# Side chains at the interface of a minibinder and MSMEG_5035

The target was the UPF0311 protein MSMEG_5035, from Actinomycetota.

Target sequence: MITTTLVGIDAVPAFEHLLDIRIAFTDVHIFNTPTGMRLTYVIDHGRCVGPRIAADVLPGGGDWVVFGSDRVARLDVRATLRTDDGALIHLTNTGRVQMDKQASDRLMAGELIGHEQMHARSSPLFETDDERYRWLNATHTVALHQLSLSEVQYRVFAVR

Starting minibinder sequence: MKTKEEVLKLIDELEERFEELVERDEDDGLATFELPIIAVMLFALSKLNGDESAKEKVMRLYRSVNREIEKRERR

Predicted complex (target, then binder):
């Protein structure tokens, strides 16, 4: 096997648990477009909790999903969070989700689909000018997903 | 935002279309194209936070649609 090494980068990134997000949807608009099937989810409510932050997901956000002919769902979440101590934080999350027929059937039978039962990854980003949370602005992340019929769940890890 | 009644109406419309496709029972490619679309729409509706009876109706129809897809793939 031939490998190519980038100069000066020999390490694998480290990860630290940042927070968990739970989102429930109240509506979806489904239609075809030239770029794929659009699934525009409307956020009903949500909660974001970690060691350094606790927040509600405010109304007005959504997930502008495009489902392609390759059967990959392309996530595009936009939302505003309000922390329990009053800060506002903008959330953007892009991701990719693949579920095979077995995972889809299990979900539709009411099972919780864990992160090992589907390929679902995303990269949440956060923006705020509140001094208590401005450290989020430079934080890059990866999330692992869990899914049930009642909510979508994300465990978010900061890249160290 | 869709009300419970609007969601139930959409489910009824999808069920009616499903039944129309089943009754055609023709191998002309129309059902092959539309049945997976109906399945995706039902899957998307199943993820809404809402009435349990509507969710059960979606799940039941989803299984029927998938059963028909599998039946036609064996032809």
């Amino acid at each position: 096997m031939i490998t190519t090494t980038l100069v000066g980068i020999d390490a694998v990134p480290a990860f630290e648990h940042l927070l968990d997000i739970r989102i429930a949807f109240t509506d979806v608009h489904i239609f075809n477009t030239p770029t794929g099937m659009r699934l525009t989810y409307v956020i009903d409510h949500g909660r974001c909790v970690g060691p350094r932050i606790a927040a509600d997901v405010l109304p007005g956000g959504g997930d502008w999903v495009v489902f392609g002919s390759d059967r990959v769902a392309r996530l595009d979440v936009r939302a505003t969070l309000r922390t329990d101590d009053g800060a506002l934080i903008h959330l953007t999350n892009t991701g990719r989700v693949q579920m095979d027929k077995q995972a889809s059937d299990r979900l539709m039978a009411g099972e919780l689909i864990g992160h090992e039962q589907m390929h679902a990854r995303s990269s949440p980003l956060f923006e705020t000018d509140d001094e208590r949370y401005r450290w989020l602005n430079a934080t890059h992340t990866v999330a692992l997903h869990q899914l049930s019929l009642s909510e979508v769940q994300y465990r978010v890890f900061a890249v160290r | 935002m869709k009300t419970k009644e609007e969601v139930l109406k959409l489910i009824d419309e999808l069920e009616e279309r499903f039944e129309e496709l089943v009754e055609r029972d023709e191998d002309d490619g129309l059902a092959t194209f539309e049945l997976p679309i109906i399945a995706v729409m039902l899957f998307a509706l199943s993820k809404l936070n809402g009435d349990e009876s509507a969710k059960e109706k979606v799940m039941r129809l989803y299984r029927s649609v998938n059963r028909e897809i599998e039946k036609r793939e064996r032809r």

All structures and binding effects described here were predicted by computation, and none was measured in a laboratory.

## The loop after helix 2 and the patch around target M108

Trial 1 made the mutation L48W in the binder loop after helix 2, and predicted affinity fell sharply. Leucine had rested against the target's strand residues F25, D27, V28 and Y41. With tryptophan, the binder could not be placed reliably on the target, so there were no new contacts to read. The bulky indole ring was probably too large for the site. The starting design remained the current lead.

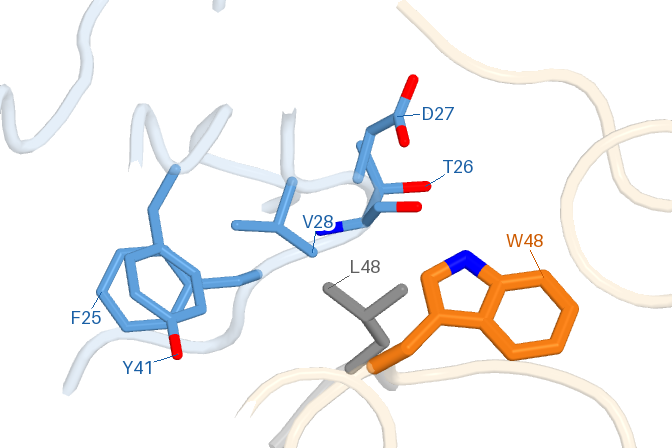
L48W laid onto the earlier pose near target F25, T26, D27, V28 and Y41, with the old side chain gray, the new one orange and target residues blue. Throughout, dashed lines are the polar contacts of just the one model drawn; the description keeps to bonds found in a majority of the models.

Trial 2 changed the next loop residue with N49I, and the variant was predicted to bind far more weakly. Asparagine had touched target A24 and hydrogen-bonded to target D44, while its backbone paired with that of target F25. No dependable complex emerged with isoleucine. Its side chain cannot form hydrogen bonds, and its branching may also have disfavored the loop's shape. N49 stayed.

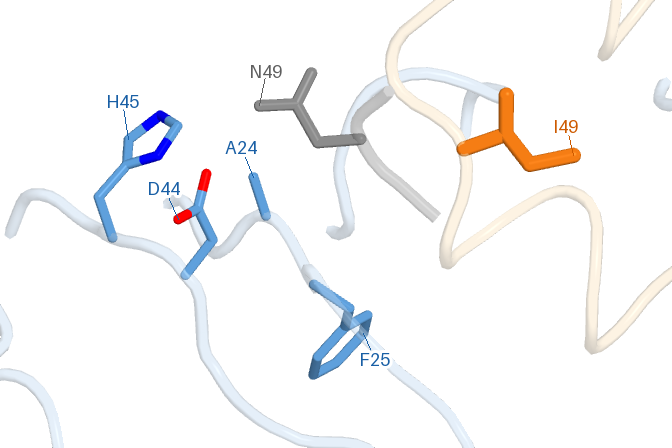
N49I laid onto the earlier pose, with target A24, F25, D44 and H45.

Trial 3 combined S46A in helix 2 with Y62M in helix 3. Predicted affinity fell steeply, and neither mutation was kept. Both original residues had leaned on M108 in a target helix, whereas the variant's binding position was uncertain. Losing the serine hydroxyl, the tyrosine ring or both may have loosened the fit around that methionine.

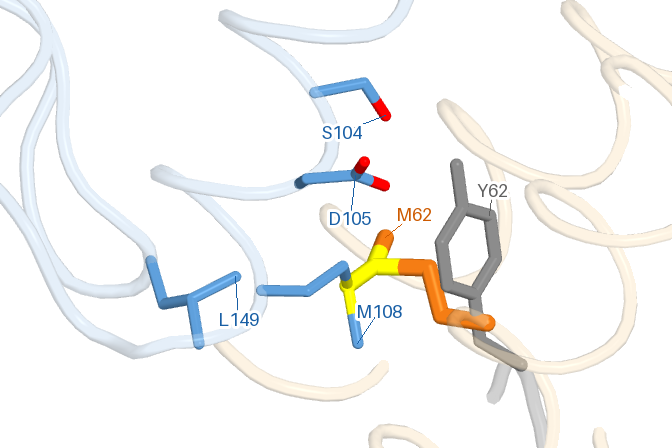
Y62M with target S104, D105, M108 and L149.

In trial 4, the loop mutation L48A gave a design predicted to bind much more weakly than the current lead. Alanine's methyl group could hardly cover the surface that leucine had occupied on target F25, D27, V28 and Y41, and the model found no trustworthy pose. Taken with L48W, this suggested that the site needed a hydrophobic side chain of intermediate size.

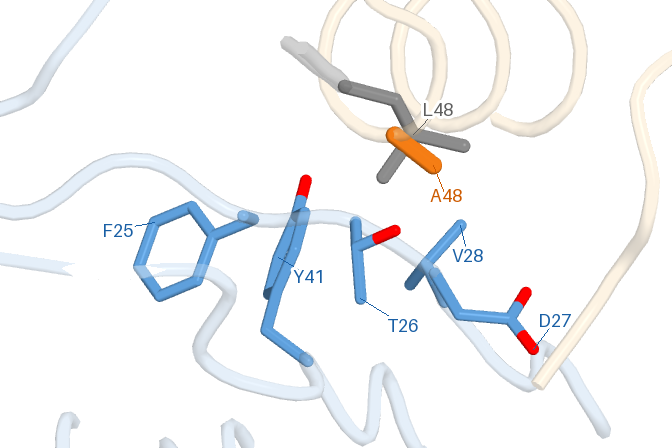
L48A laid onto the earlier pose, with target F25, T26, D27, V28 and Y41.

Trial 5 introduced Y62E alone in helix 3, and predicted affinity again fell a long way. The tyrosine had lain against target M108, but the glutamate variant had no well-defined placement. A charged carboxylate is costly to bury and was probably a poor substitute for an aromatic ring beside methionine. The starting design was still the current lead.

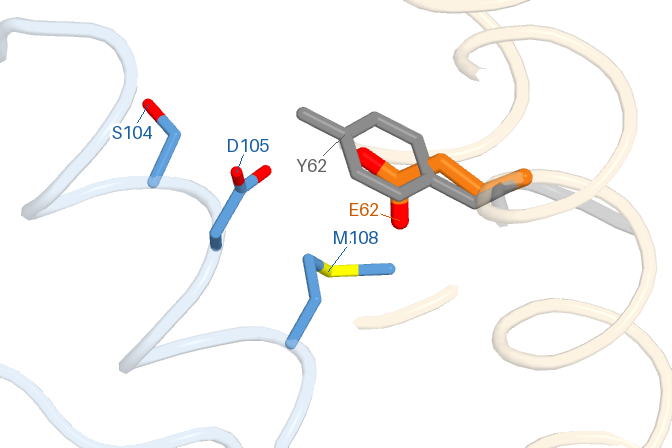
Y62E laid onto the earlier pose, with target S104, D105 and M108.

## Helices 2 and 3 and the loop between them

With F33Y in helix 2, trial 6 produced a design predicted to bind more tightly, which became the current lead. Neither phenylalanine nor tyrosine made a persistent contact with the target. Elsewhere, binder F43 lost touch with target M108, and binder N49 with target A24. The contacts did not explain the gain.

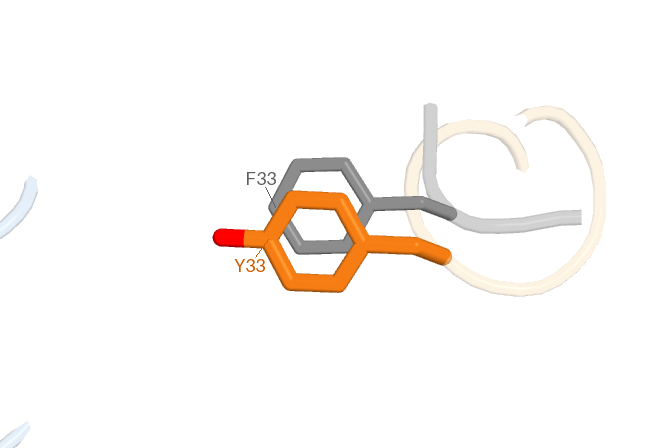
F33Y, with no target residue close enough to be drawn.

Trial 7 made M59Q in helix 3. Predicted affinity rose, and the mutation was carried forward. Methionine had nestled against target M108, A109 and L149. Glutamine gave up A109 but stayed against M108 and L149, and it added a hydrogen bond to the M108 backbone. Binder F43 also regained its contact with target M108. Glutamine has about the reach of methionine, so it plausibly filled the same space while its amide satisfied a backbone carbonyl near the end of the target helix.

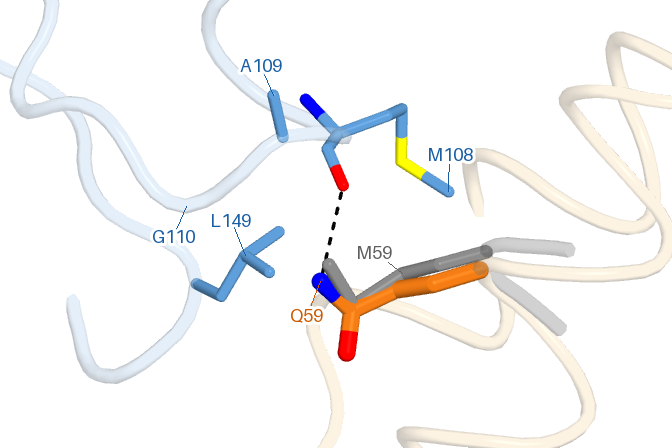
M59Q with target M108, A109, G110 and L149.

Trial 8 returned to the loop with L48I, which raised predicted affinity and joined the current lead. By this stage, leucine had been touching target F25, D27 and V28. Isoleucine held these and also reached target T26 and Y41. Binder A44 gained contact with target L39 and binder L45 with target I30, although N49 lost its hydrogen bond to target D44. Unlike tryptophan or alanine, isoleucine preserved leucine's volume, and branching closer to the backbone apparently suited the strand surface better.

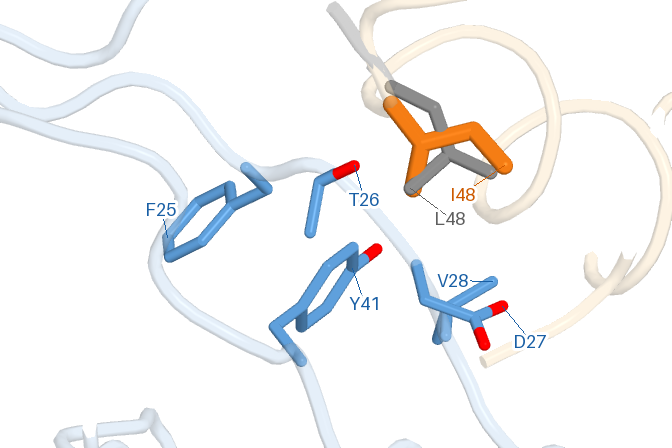
L48I with target F25, T26, D27, V28 and Y41.

## The face of helix 2 and the binder's N-terminus

In trial 9, F43Y added a hydroxyl to a ring in helix 2, and predicted affinity fell. Phenylalanine had sat among target M99, L107 and M108, of which tyrosine retained only L107. New contacts elsewhere, including binder V40 with target L39 and binder N66 with target K101, did not compensate. The polar group was probably unwelcome in this oily patch, and F43 was retained.

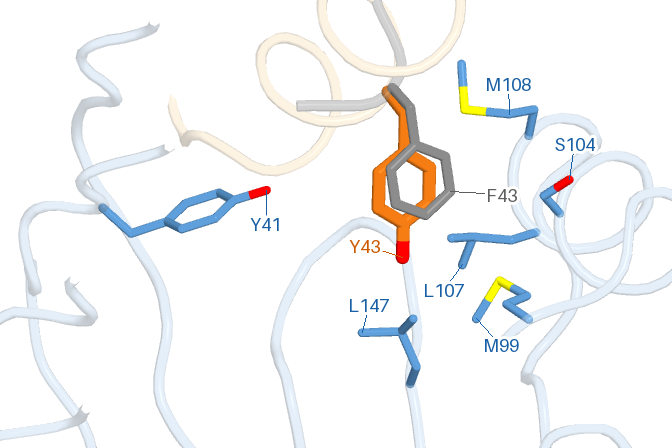
F43Y with target Y41, M99, S104, L107, M108 and L147.

Trial 10 tested K2R near the N-terminus and left predicted affinity about the same. Like lysine, arginine formed a salt bridge with target D27 and a hydrogen bond to the backbone of target V28. It added a hydrogen bond to target H29, but its own backbone no longer bonded to D27, and binder M1 came away from target T26 and D27. The gains and losses seemed to cancel, and the current lead kept its lysine.

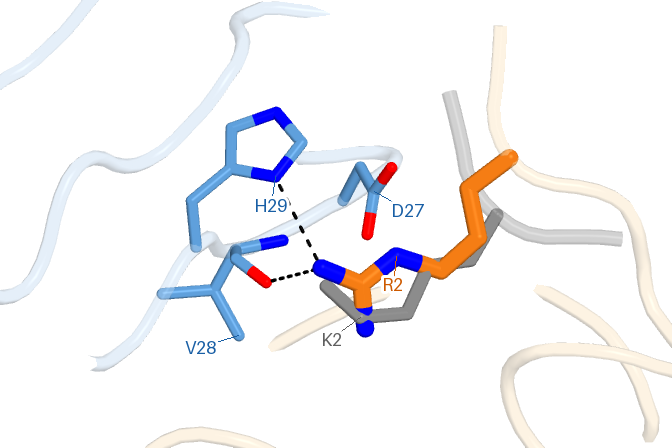
K2R with target D27, V28 and H29.

Trial 11 placed V40S in helix 2, and the result was predicted to bind far more weakly. Valine had spanned target M37 and F67, while serine reached only M37. A smaller, polar side chain likely left this hydrophobic surface poorly covered and its own hydroxyl without a good partner. The mutation was discarded.

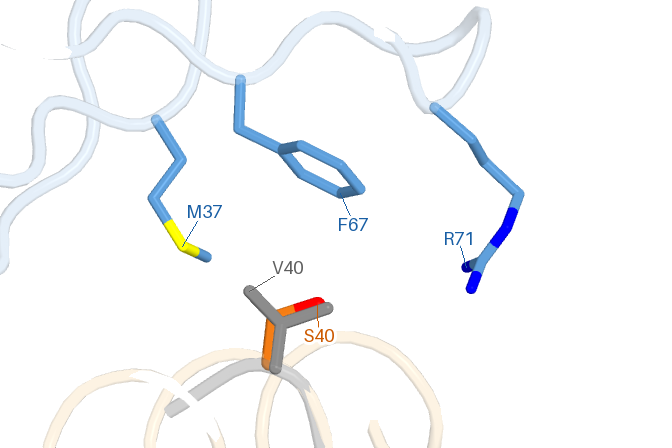
V40S with target M37, F67 and R71.

Trial 12 paired M1P at the N-terminus with K47M in helix 2. Predicted affinity rose, and both entered the current lead. Proline touched target T26 and D27, just as methionine had. At binder position 47, lysine had met only target Y41, whereas methionine extended to target L147 and L149 as well. The backbone of binder A44 also recovered a hydrogen bond to target Y41. An uncharged chain among those leucines was a plausible source of the gain, but neither mutation was tested alone.

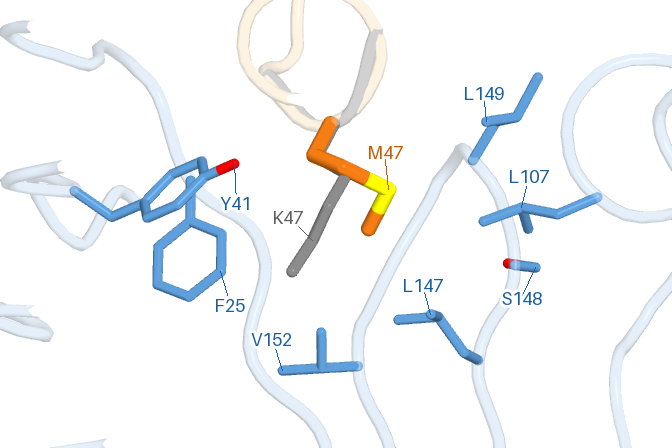
K47M with target F25, Y41, L107, L147, S148, L149 and V152.

## Helices 2 and 3 against the target's helix, loop and strands

Trial 13 brought together F43H in helix 2 and E70F in helix 3, and the pair was predicted to bind more weakly. Histidine stayed against target L107 and M108 but lost M99. Binder E70 had formed a salt bridge with target K101, while lying near the like-charged target D105. Phenylalanine removed both the attraction and the repulsion, and merely grazed K101. Either the more polar ring at 43 or the missing salt bridge could have been responsible, and both mutations were dropped.

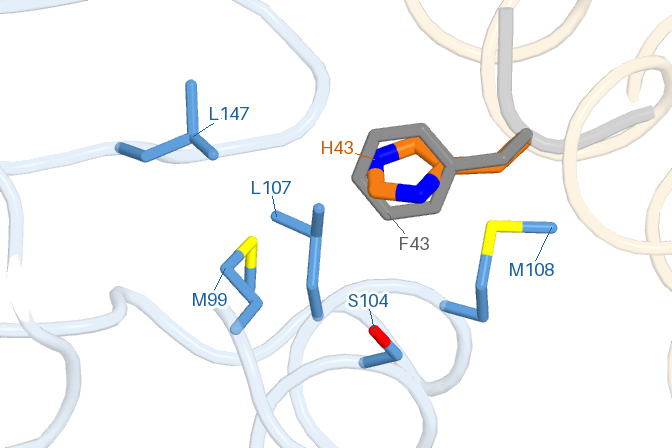
F43H with target M99, S104, L107, M108 and L147.

In trial 14, K55V in helix 3 lowered predicted affinity and was set aside. Lysine had lain along L149 in a target loop and hydrogen-bonded to its backbone. Valine only brushed that residue, and binder F43 lost contact with target M99. The position appeared to need both length and a hydrogen-bond donor, and valine's side chain offered neither.

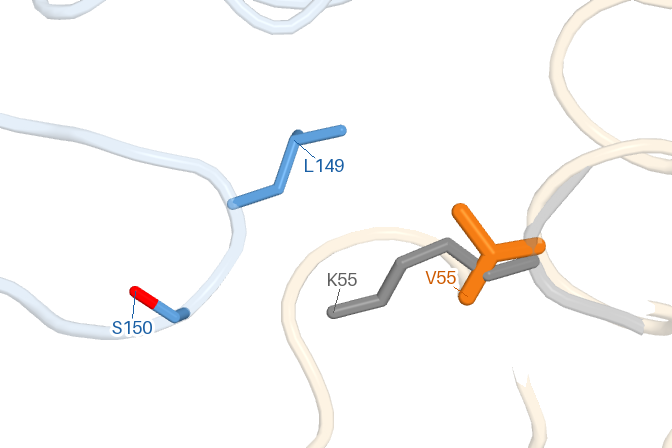
K55V with target L149 and S150.

Trial 15 combined M41A in helix 2 with N66S in helix 3. The design was predicted to bind more tightly and took over as the current lead. Alanine kept methionine's contact with target I30 but gave up target M37. Where asparagine had scarcely reached target D105, serine hydrogen-bonded to both K101 and D105, and its backbone also bonded to K101. Binder V40 gained target L39, A44 gained target V28, and Y62 formed a hydrogen bond to target S104, although some contacts lapsed, including the bond from A44 to target Y41. Smaller side chains may have let the helices settle closer, but the share of each mutation was unresolved.

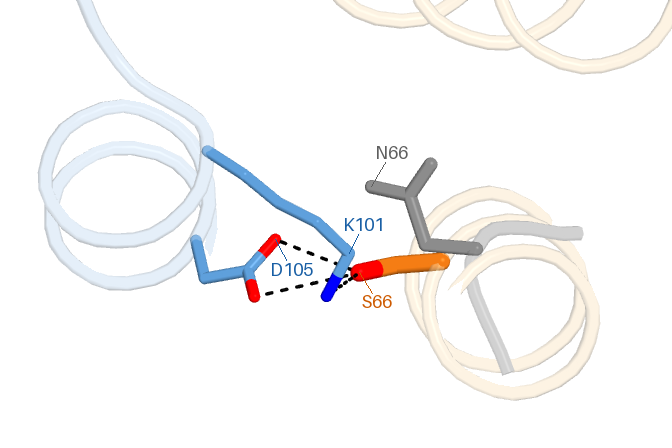
N66S with target K101 and D105.

Trial 16 changed two neighbors in helix 2, P36Y and I37V, and predicted affinity was essentially unchanged. Proline had been at the edge of contact with target R71, while tyrosine lay against both R71 and F67. Valine kept isoleucine's contact with target M37 and added F67, which binder Y33 now engaged too. However, binder F43 lost target M99 and S104, and A44 lost target I30. Gains at one part of the helix seemed to be paid for further along, and neither mutation was adopted.

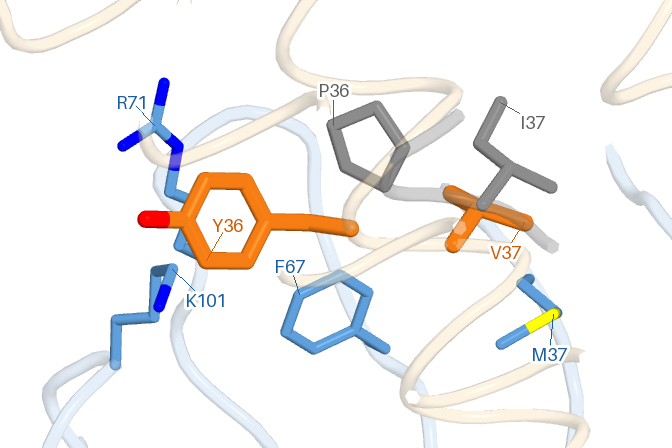
P36Y and I37V with target M37, F67, R71 and K101.

In trial 17, Y62V in helix 3 caused a large fall in predicted affinity. In the current lead, tyrosine covered target S104, D105 and M108 and hydrogen-bonded to S104 and D105. Valine touched only M108, and binder F43 slipped off target M99 and S104. Together with the methionine and glutamate variants, this suggested that the site favored a large, flat ring with a polar tip. Y62 stayed.

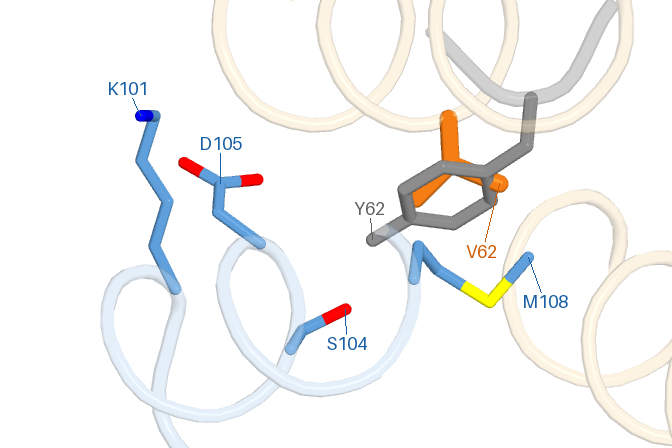
Y62V with target K101, S104, D105 and M108.

Trial 18 made F43Q and L45D in helix 2, giving a variant predicted to bind much more weakly. The binder shifted on the target. Glutamine left target M99, S104 and L107, instead touching M108 and L149 and hydrogen-bonding to the M108 backbone. Binder L45 had rested on target I30, whereas aspartate lay against target V28, close to the negative charge of D27. Binder V40 also lost target M37 and L39. Lost hydrophobic contact and charge repulsion could both have contributed, and the current lead was unchanged.

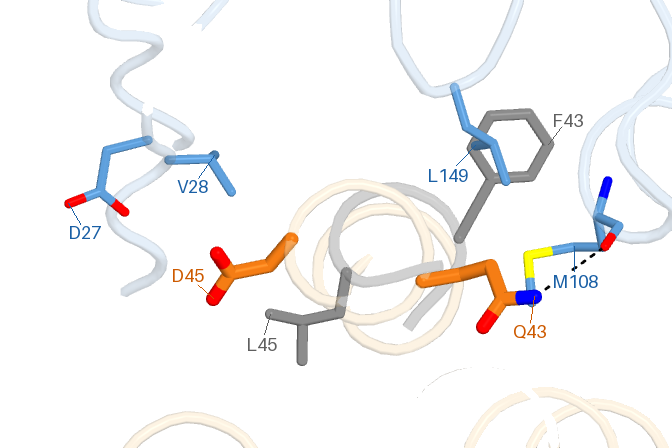
F43Q and L45D with target D27, V28, M108 and L149, the old binder laid onto the new pose.

## The whole interface

The best design overall came from trial 15 and carried M1P, F33Y, M41A, K47M, L48I, M59Q and N66S. It was predicted to bind far more tightly than the starting design, and its interface was modelled with confidence.

Final minibinder sequence: PKTKEEVLKLIDELEERFEELVERDEDDGLATYELPIIAVALFALSMINGDESAKEKVQRLYRSVSREIEKRERR

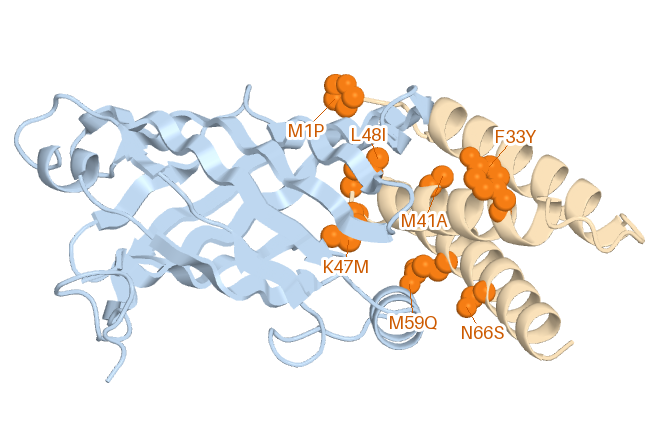
The final complex, with the target pale blue, the binder pale orange and the side chains that differ from the start as orange spheres.

The predictions favored a hydrophobic center built on helix 2 and the following loop. Binder V40 covered target M37, L39 and F67, and a small A44 fitted against target V28, I30 and L39. The nonpolar ring of binder F43 sat by target M99, L107 and M108. Position 48 did best with a medium-sized aliphatic side chain, isoleucine ahead of leucine. Methionine at 47 reached target L147 and L149, though its support came from a paired mutation.

Around that center, the predictions favored polar groups with specific partners: a positive charge at binder position 2 for target D27, asparagine at 49 beside target F25, lysine at 55 and glutamine at 59 for the target backbone, and tyrosine at 62 for target S104 and D105. Binder S66 and E70 engaged target K101, but neither was tested in isolation.

The changes to avoid, as predicted, were a very large or very small residue at 48, polar groups at 40 or 43, short branched hydrophobic residues at 49 or 55, and loss of the tyrosine at 62. A negative charge near target D27 was also suspect, although it was only tried alongside another mutation.